# Nanobody design against a RelE family toxin

The target was the RelE family toxin component of a toxin-antitoxin system.

Target sequence: MKIRSVIAYKHYFIDFVKSLPEKMQDKIIKTIQYVETLQMVPEKYLKHIEGAKGLYEIRAKFSSDIVRVFCFFDGEKLVILLSGFQKKTQKTPKKEIERAMKLMQEYFKEKERK

Starting nanobody (VHH) sequence, numbered sequentially: QVKLEESGGGLVQAGGSLRLSCAASGRTFLVPRLGWFRQTPGKERELVAAIRTYGPSTHYADSVKGRFTISRDNAKSTVYLQMNSLKPEDTAVYYCAALQSLNTVLYWGPGTQVTVSS

In silico complex, binder last:
């Protein structure tokens, strides 16, 4: 039962997921399915990025690797996927956050033009 | 939601070939695999072939290995099953399927009949 819709902004998510090992692809896709279906999404799957208003990351762990996909909400029930990255490190790099914020701004700018 | 529509079924003589097509629409980017099952009356559907949405990996049932080839055209969101050297035993309804895993189906197509005459 879906309670949110998730869409991908342009090519960014699709190009990223193509770059992942098959088992990690399965994990991130399953995690996104949880974002669509769970009333309360645990923080291990979806976390707000402190210092980046409106920006969230979807997180999937496989073995020692962590895959993160940036996203944001457009209204209560629509989630827009942006860029992703794969790193073992605990902190999300500042450059990746800046890239995702730029994509989010582009999305809303395009939406304003109709 | 994913909608699947099969085409290309029909009647063919043993030794012949058919190509099945499955057009997928909707939120296909969240489907890990697409594939084909088949069913004869009184039996359960059996997996024939599957292909990953992201990457080249394929899977085939032993009974069709070397004779059937699964492929996809990403631009058309279409998956194909090329069936060569057909045998009467291949007679079945063939279903396109969207798969979470080789053991778990998310969505089914309506099916298309393949009949192989001797």
């Amino acid at each position: 039962m879906k309670i949110r819709s998730v869409i991908a902004y342009k090519h960014y998510f699709i190009d990223f997921v193509k770059s992942l090992p098959e088992k990690m692809q399965d994990k991130i896709i399953k995690t996104i399915q949880y974002v669509e279906t769970l009333q309360m999404v645990p923080e291990k799957y979806l976390k707000h990025i402190e210092g980046a208003k409106g920006l969230y990351e979807i997180r999937a762990k496989f073995s020692s690797d962590i895959v993160r996909v940036f996203c944001f909400f457009d209204g209560e029930k629509l989630v827009i996927l942006l860029s992703g990255f794969q790193k073992k490190t605990q902190k999300t790099p500042k450059k990746e956050i800046e890239r995702a914020m730029k994509l989010m701004q582009e999305y809303f700018k395009e939406k304003e033009r109709k | 939601q994913v909608k699947l529509e099969e085409s290309g079924g029909g009647l063919v003589q043993a030794g012949g070939s058919l190509r099945l097509s499955c057009a997928a629409s909707g939120r296909t980017f969240l489907v890990p695999r697409l594939g084909w099952f088949r069913q004869t009356p009184g039996k359960e559907r059996e997996l024939v072939a599957a292909i990953r949405t992201y990457g080249p990996s394929t899977h085939y049932a032993d009974s069709v290995k070397g004779r059937f080839t699964i492929s996809r055209d990403n631009a058309k969101s279409t998956v194909y099953l090329q069936m060569n050297s057909l045998k009467p035993e291949d007679t079945a309804v063939y279903y396109c399927a969207a798969l979470q895993s080789l053991n778990t189906v998310l969505y089914w197509g309506p099916g298309t009949q393949v009949t192989v005459s001797s």

All structures and binding effects described here were predicted by computation, and none was measured.

## Round 1: Y54F

Replacing Tyr54 in the binder's CDR2 loop with phenylalanine gave a design that ranked worse than the starting sequence, the initial baseline. Tyrosine had rested against target Val17, Lys18 and Ile29, with its backbone hydrogen-bonded to target Gln25. Phenylalanine preserved all of this except the contact with target Ile29. The missing hydroxyl had no identified bonding partner, but it may have helped to position the ring. Tyr54 was retained.

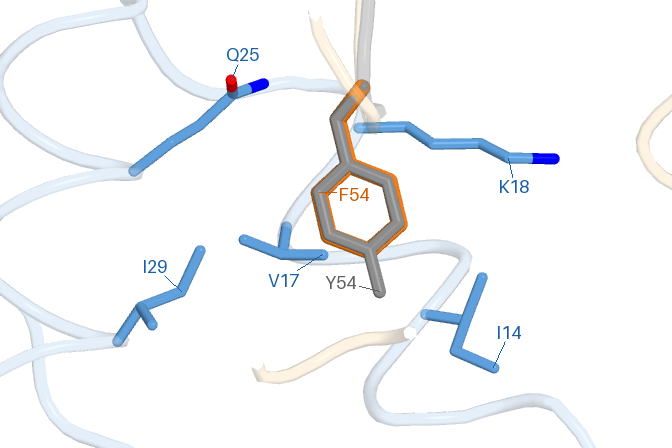
Y54F, with the old side chain in gray, the new one in orange, and target Ile14, Val17, Lys18, Gln25 and Ile29 in blue. Each close-up shows one of several predicted models, with close polar atoms joined by dashes; the text follows the consensus of the predictions, so the two can differ.

## Round 2: F29W

In CDR1, the replacement of Phe29 by tryptophan was predicted to be deleterious. The phenyl ring had covered a hydrophobic patch formed by target Ile7, Ala8, Phe13, Ile14 and Leu81. The larger indole stayed on this patch but no longer reached Leu81, suggesting that the extra bulk was difficult to accommodate. The baseline was unchanged.

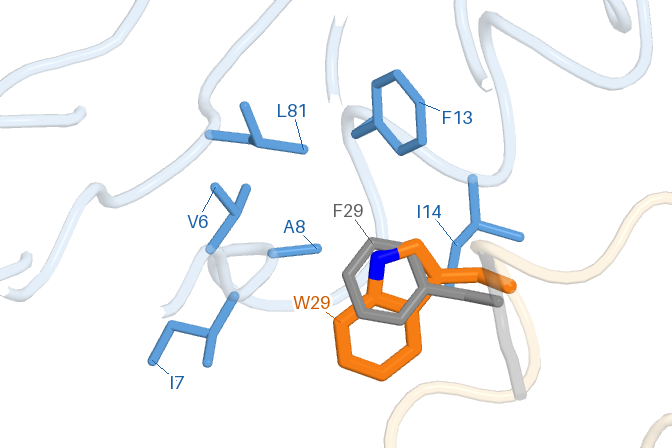
F29W beside target Val6, Ile7, Ala8, Phe13, Ile14 and Leu81.

## Round 3: R52K

Predicted affinity decreased sharply when Arg52 in CDR2 became lysine. Arginine had formed salt bridges with target Glu22 and Asp26, lain against Glu22, and donated hydrogen bonds to the Glu22 backbone and to target Gln25. With lysine, the nanobody could not be placed reliably on the target.

Both side chains are positive, so charge alone appeared insufficient. The flat guanidinium group of arginine can engage acceptors over a wider span than the amino group of lysine, which probably suited this stretch of helix. Arg52 stayed.

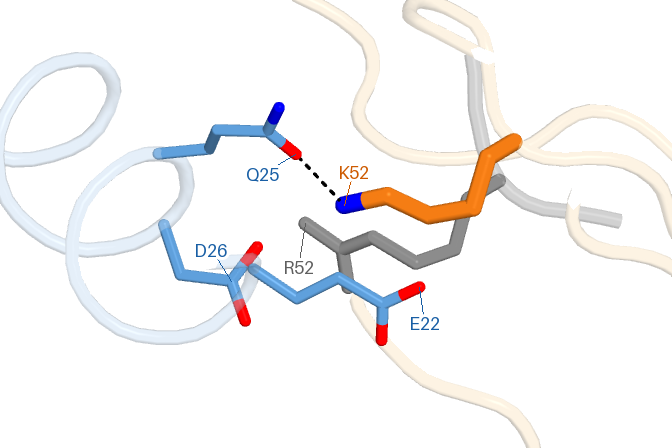
R52K with target Glu22, Gln25 and Asp26.

## Round 4: F29I

Isoleucine in place of Phe29 in CDR1 came out ahead in the prediction. Of the hydrophobic patch that phenylalanine had covered, the smaller side chain touched only target Ile7. However, the adjacent binder residue, Leu30, gained packing against target Ile29, Gln33 and Glu36. Binder Arg52 lost its salt bridge to target Glu22.

A plausible reading is that a compact, β-branched residue let CDR1 settle more comfortably against the target, outweighing the contacts given up. F29I was carried forward into the baseline.

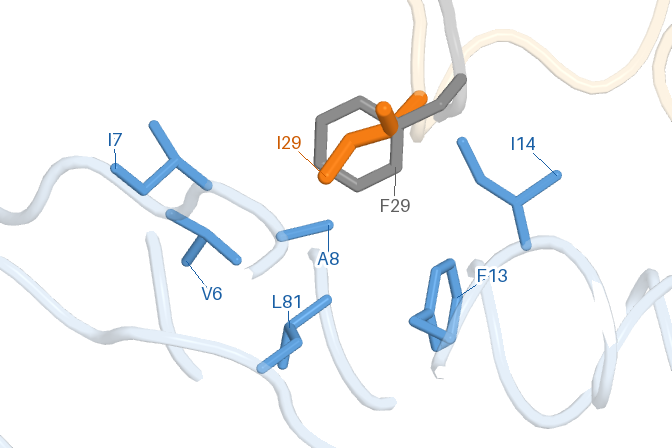
F29I near target Val6, Ile7, Ala8, Phe13, Ile14 and Leu81.

## Round 5: P32I

Changing Pro32 in CDR1 to isoleucine was computed to be unfavorable. Proline had touched target Ile29, and isoleucine reached target Asp26 as well, while binder Arg52 regained its salt bridge to target Glu22. Against these gains, binder Leu30 lost both its backbone hydrogen bond and its packing with target Gln33, and binder Tyr54 lost contact with target Ile29. Proline restricts the backbone and may have held the loop in a shape that served its neighbors. It remained in the baseline.

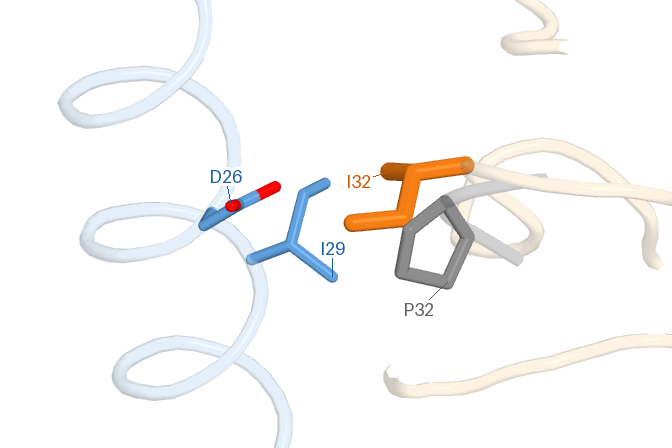
P32I next to target Asp26 and Ile29.

## Round 6: Y54L

With leucine replacing Tyr54 in CDR2, the design ranked far worse. In the current baseline, tyrosine lay against target Ile14, Val17, Lys18 and Ile29. Leucine kept the backbone hydrogen bond to target Gln25 and most of the packing but, like phenylalanine, missed target Ile29.

The disturbance also spread. Binder Ile29 left target Ile7, binder Arg33 lost its salt bridge to target Asp26, and binder Arg52 exchanged its hydrogen bond to the backbone of target Glu22 for a salt bridge with that residue. The long aromatic side chain therefore seemed to help seat the wider interface, and it was kept.

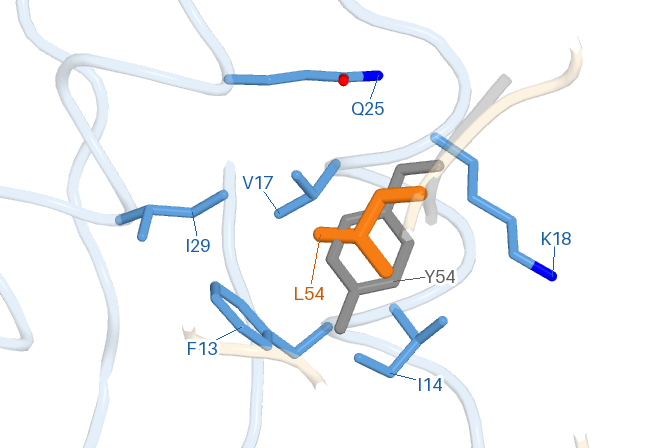
Y54L among target Phe13, Ile14, Val17, Lys18, Gln25 and Ile29.

## Round 7: R33D

A charge reversal in CDR1, from Arg33 to aspartate, was predicted to be strongly deleterious. Arginine had paired with target Asp26, whereas aspartate found no lasting partner and the nanobody adopted a different pose. The likely cause was the loss of the salt bridge, compounded by bringing a negative charge toward an acidic surface. The replacement was discarded.

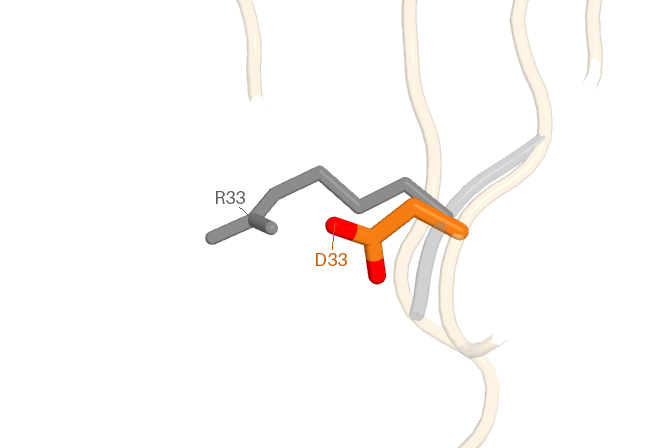
R33D, with the earlier binder superimposed on the new pose and no target residue near enough to draw.

## Round 8: Y54N

The replacement of Tyr54 in CDR2 by asparagine came out far behind in the prediction. No dependable binding arrangement emerged, so new contacts could not be assessed. A short polar amide was presumably a poor substitute for a ring lying on target Ile14, Val17, Lys18 and Ile29, a surface made largely of hydrocarbon. Tyrosine stayed, and among its alternatives only the aromatic phenylalanine had avoided a large penalty.

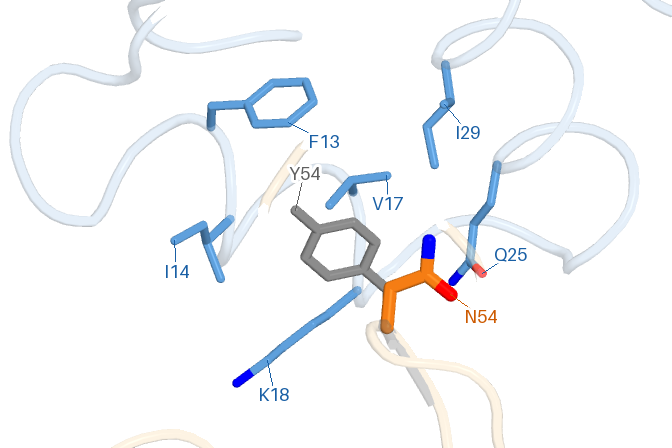
Y54N overlaid on the earlier design's pose, with target Phe13, Ile14, Val17, Lys18, Gln25 and Ile29.

## Round 9: S57E

Exchanging Ser57 in CDR2 for glutamate caused a large decrease in predicted affinity. Serine had hydrogen-bonded to target Glu22, but glutamate made no persistent target contact. Binder Arg33 and Arg52 each gained a salt bridge to Glu22 without rescuing the design. Putting a carboxylate where a hydrogen-bond donor had faced another carboxylate probably traded attraction for repulsion. Ser57 was retained.

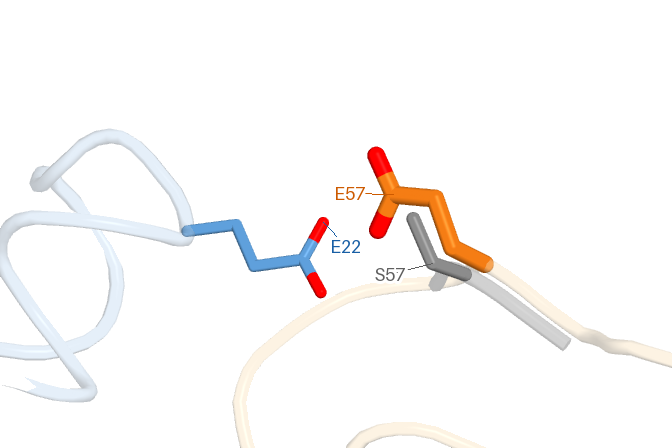
S57E alongside target Glu22.

## Round 10: S57G

Glycine in place of the same serine was computed to be highly unfavorable. The prediction did not settle on a trustworthy complex. Because glycine adds no charge, repulsion could not explain both results at this position. Both replacements did remove the hydroxyl, pointing to the hydrogen bond with target Glu22 as the shared loss, although glycine may also have loosened the loop. The baseline again stood.

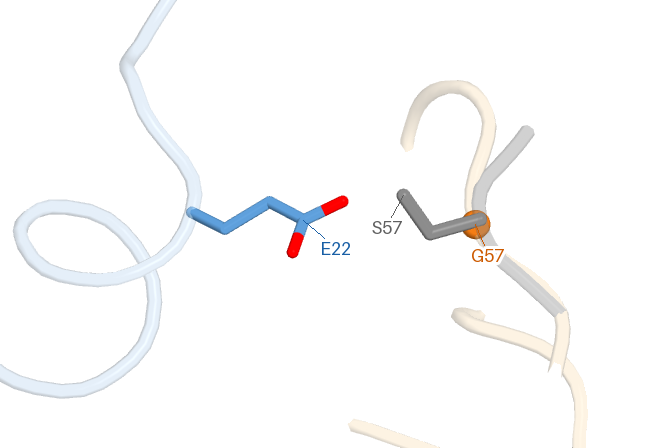
S57G placed on the earlier design's pose, with target Glu22.

## Round 11: I29M

Methionine replaced the binder's Ile29 in CDR1, and the variant ranked worse. It gave up target Ile7 in exchange for target Val6, Ala8 and Phe13, while the salt bridge between binder Arg33 and target Asp26 disappeared. The longer, more flexible chain may have supported the loop less well than a branched one, despite its wider reach. Isoleucine was kept.

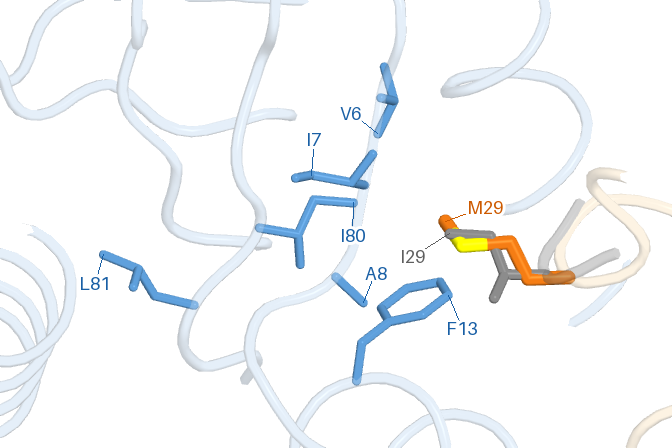
I29M with target Val6, Ile7, Ala8, Phe13, Ile80 and Leu81.

## Round 12: G55S

Predicted affinity increased when Gly55 in CDR2 became serine. Glycine had made no stable contact, whereas serine both lay against target Glu22 and hydrogen-bonded to it. The salt bridge from binder Arg52 to Glu22 also returned.

That bridge had reappeared in several poorer designs, so it was unlikely to be the whole explanation. More probably, the small hydroxyl side chain added to the polar network that binder Arg52 and Ser57 formed around the glutamate without displacing anything. G55S joined F29I in the baseline.

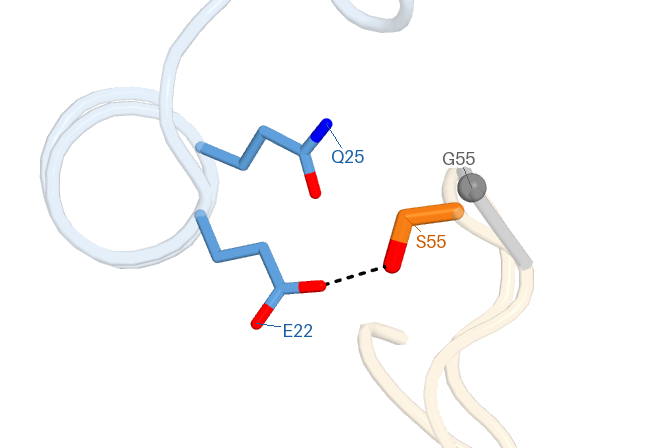
G55S beside target Glu22 and Gln25.

## Round 13: S57T

The replacement of Ser57 in CDR2 by threonine was predicted to be neutral. Threonine maintained the hydrogen bond to target Glu22, and its extra methyl group brought no evident gain or cost. Set beside the glutamate and glycine results, this supported the inference that the hydroxyl was what mattered. The baseline kept serine.

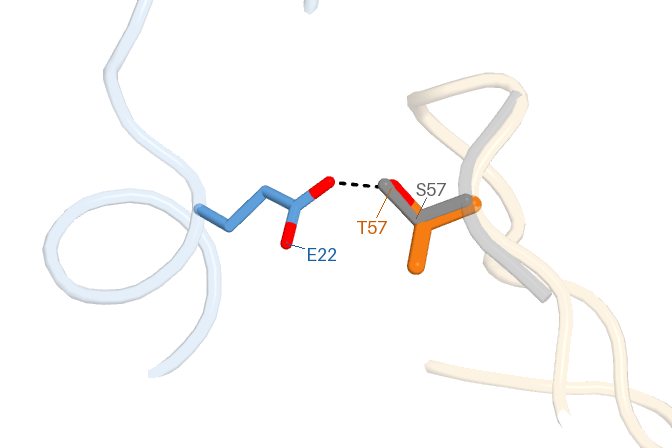
S57T next to target Glu22.

## Round 14: I29Y

Tyrosine in place of the binder's Ile29 came out behind in the prediction. It kept the contact with target Ile7, extended to target Ala8 and Ile14, and hydrogen-bonded to the Ala8 backbone. Binder Arg27 also gained a salt bridge to target Glu36, and binder Tyr54 gained packing against target Gln25.

Binder Leu30, however, lost its packing against target Ile29, Gln33 and Glu36, the very contacts that had arrived with F29I. The ring seemed to win its own contacts at its neighbor's expense, and the replacement was not adopted.

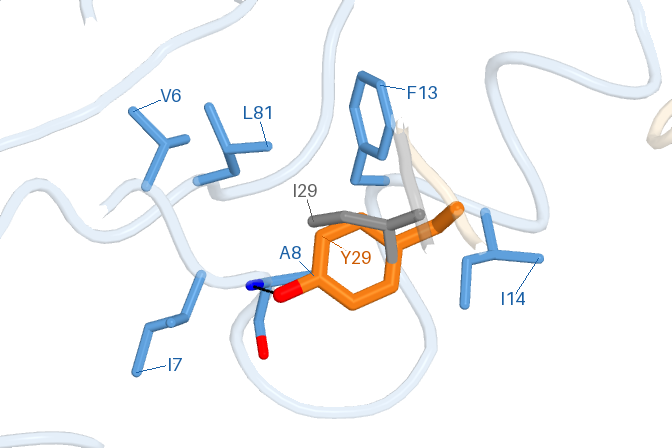
I29Y among target Val6, Ile7, Ala8, Phe13, Ile14 and Leu81.

## Round 15: S101T

In CDR3, changing Ser101 to threonine left the ranking about the same. Neither residue engaged the target consistently, so the added methyl group apparently had nothing to act on. Ser101 remained.

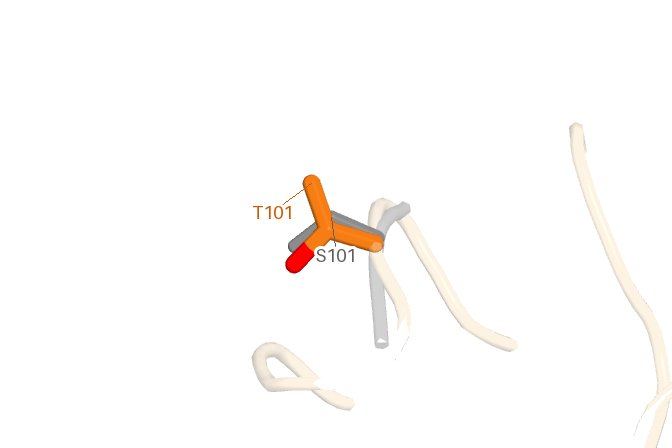
S101T, with no target residue close enough to be shown.

## Round 16: N103D

Aspartate in place of Asn103, also in CDR3, came out roughly level with the baseline in the prediction. Neither the amide nor the carboxylate held a contact with the target. Unlike the acidic replacements at binder positions 33 and 57, this one removed no interaction with the target, which may explain why it was tolerated. It was not carried forward.

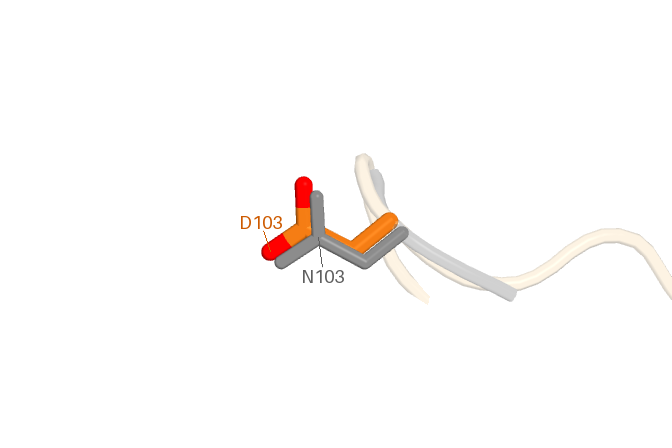
N103D, without any target residue in drawing range.

## Round 17: I29W

Replacing the binder's Ile29 with tryptophan was computed to be unfavorable. Where isoleucine had touched only target Ile7, the indole also spread over target Val6, Ala8, Phe13 and Leu81. Binder Arg27 gained a salt bridge to target Glu36, while binder Leu30 lost its packing against that residue. Once more, broader coverage of the patch did not improve the ranking, perhaps because bulk altered how CDR1 sat. Isoleucine stayed in place.

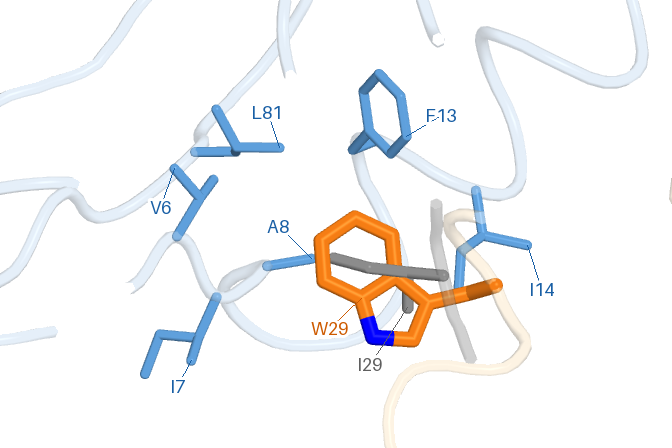
I29W near target Val6, Ile7, Ala8, Phe13, Ile14 and Leu81.

## Round 18: S55R

The design with arginine replacing Ser55 in CDR2 ranked worse. Arginine still lay against target Glu22, but it hydrogen-bonded to the backbone of target Leu20 instead. Binder Tyr54 also lost its backbone hydrogen bond to target Gln25. Although a positive charge near a glutamate can be attractive, this side chain was probably too long to reproduce the close fit of serine. Ser55 was retained.

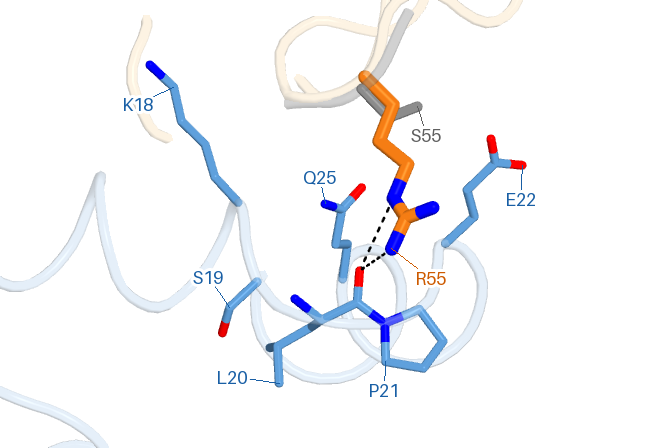
S55R with target Lys18, Ser19, Leu20, Pro21, Glu22 and Gln25.

## The final design

The best design carried F29I and G55S. It ranked far better than the starting nanobody, and its interface was predicted with confidence.

Final sequence: QVKLEESGGGLVQAGGSLRLSCAASGRTILVPRLGWFRQTPGKERELVAAIRTYSPSTHYADSVKGRFTISRDNAKSTVYLQMNSLKPEDTAVYYCAALQSLNTVLYWGPGTQVTVSS

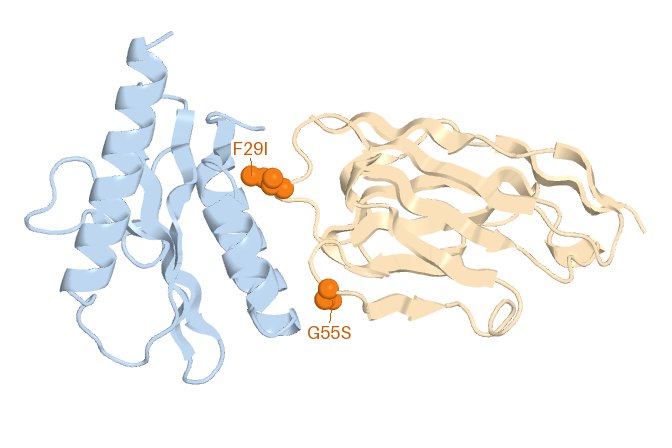
The whole final complex, with the target in pale blue, the binder in pale orange, and the side chains changed by F29I and G55S as orange spheres.

## What this target wants from a binder

The predictions favored a precise set of polar partners for the target's acidic helix surface at Glu22, Gln25 and Asp26. Binder Arg52 spanned these residues, and Arg33 paired with Asp26. Small hydroxyl side chains suited the positions facing Glu22, with serine at binder position 55 and either serine or threonine at 57.

On the more hydrophobic surfaces, fit appeared to matter more than size. Tyrosine was preferred at binder position 54, against target Ile14, Val17, Lys18 and Ile29. In CDR1, the favored combination was a compact isoleucine at 29 against target Ile7, proline at 32, and Leu30 lying along target Ile29, Ile32, Gln33 and Glu36. Binder Arg27 and Gln100 hydrogen-bonded to target Ser5 and Gln33, respectively, although they, like Leu30, were never varied.

The changes to avoid most, according to the predictions, were lysine at binder position 52, acidic residues at 33 or 57, glycine at 57, and loss of the aromatic ring at 54. Smaller penalties followed aromatic or long side chains at 29, isoleucine at 32, phenylalanine at 54 and arginine at 55, while the modest replacements at 101 and 103 made little difference. A side chain that touched more of the target often ranked worse, so each replacement was best judged together with its predicted effects on the rest of the interface.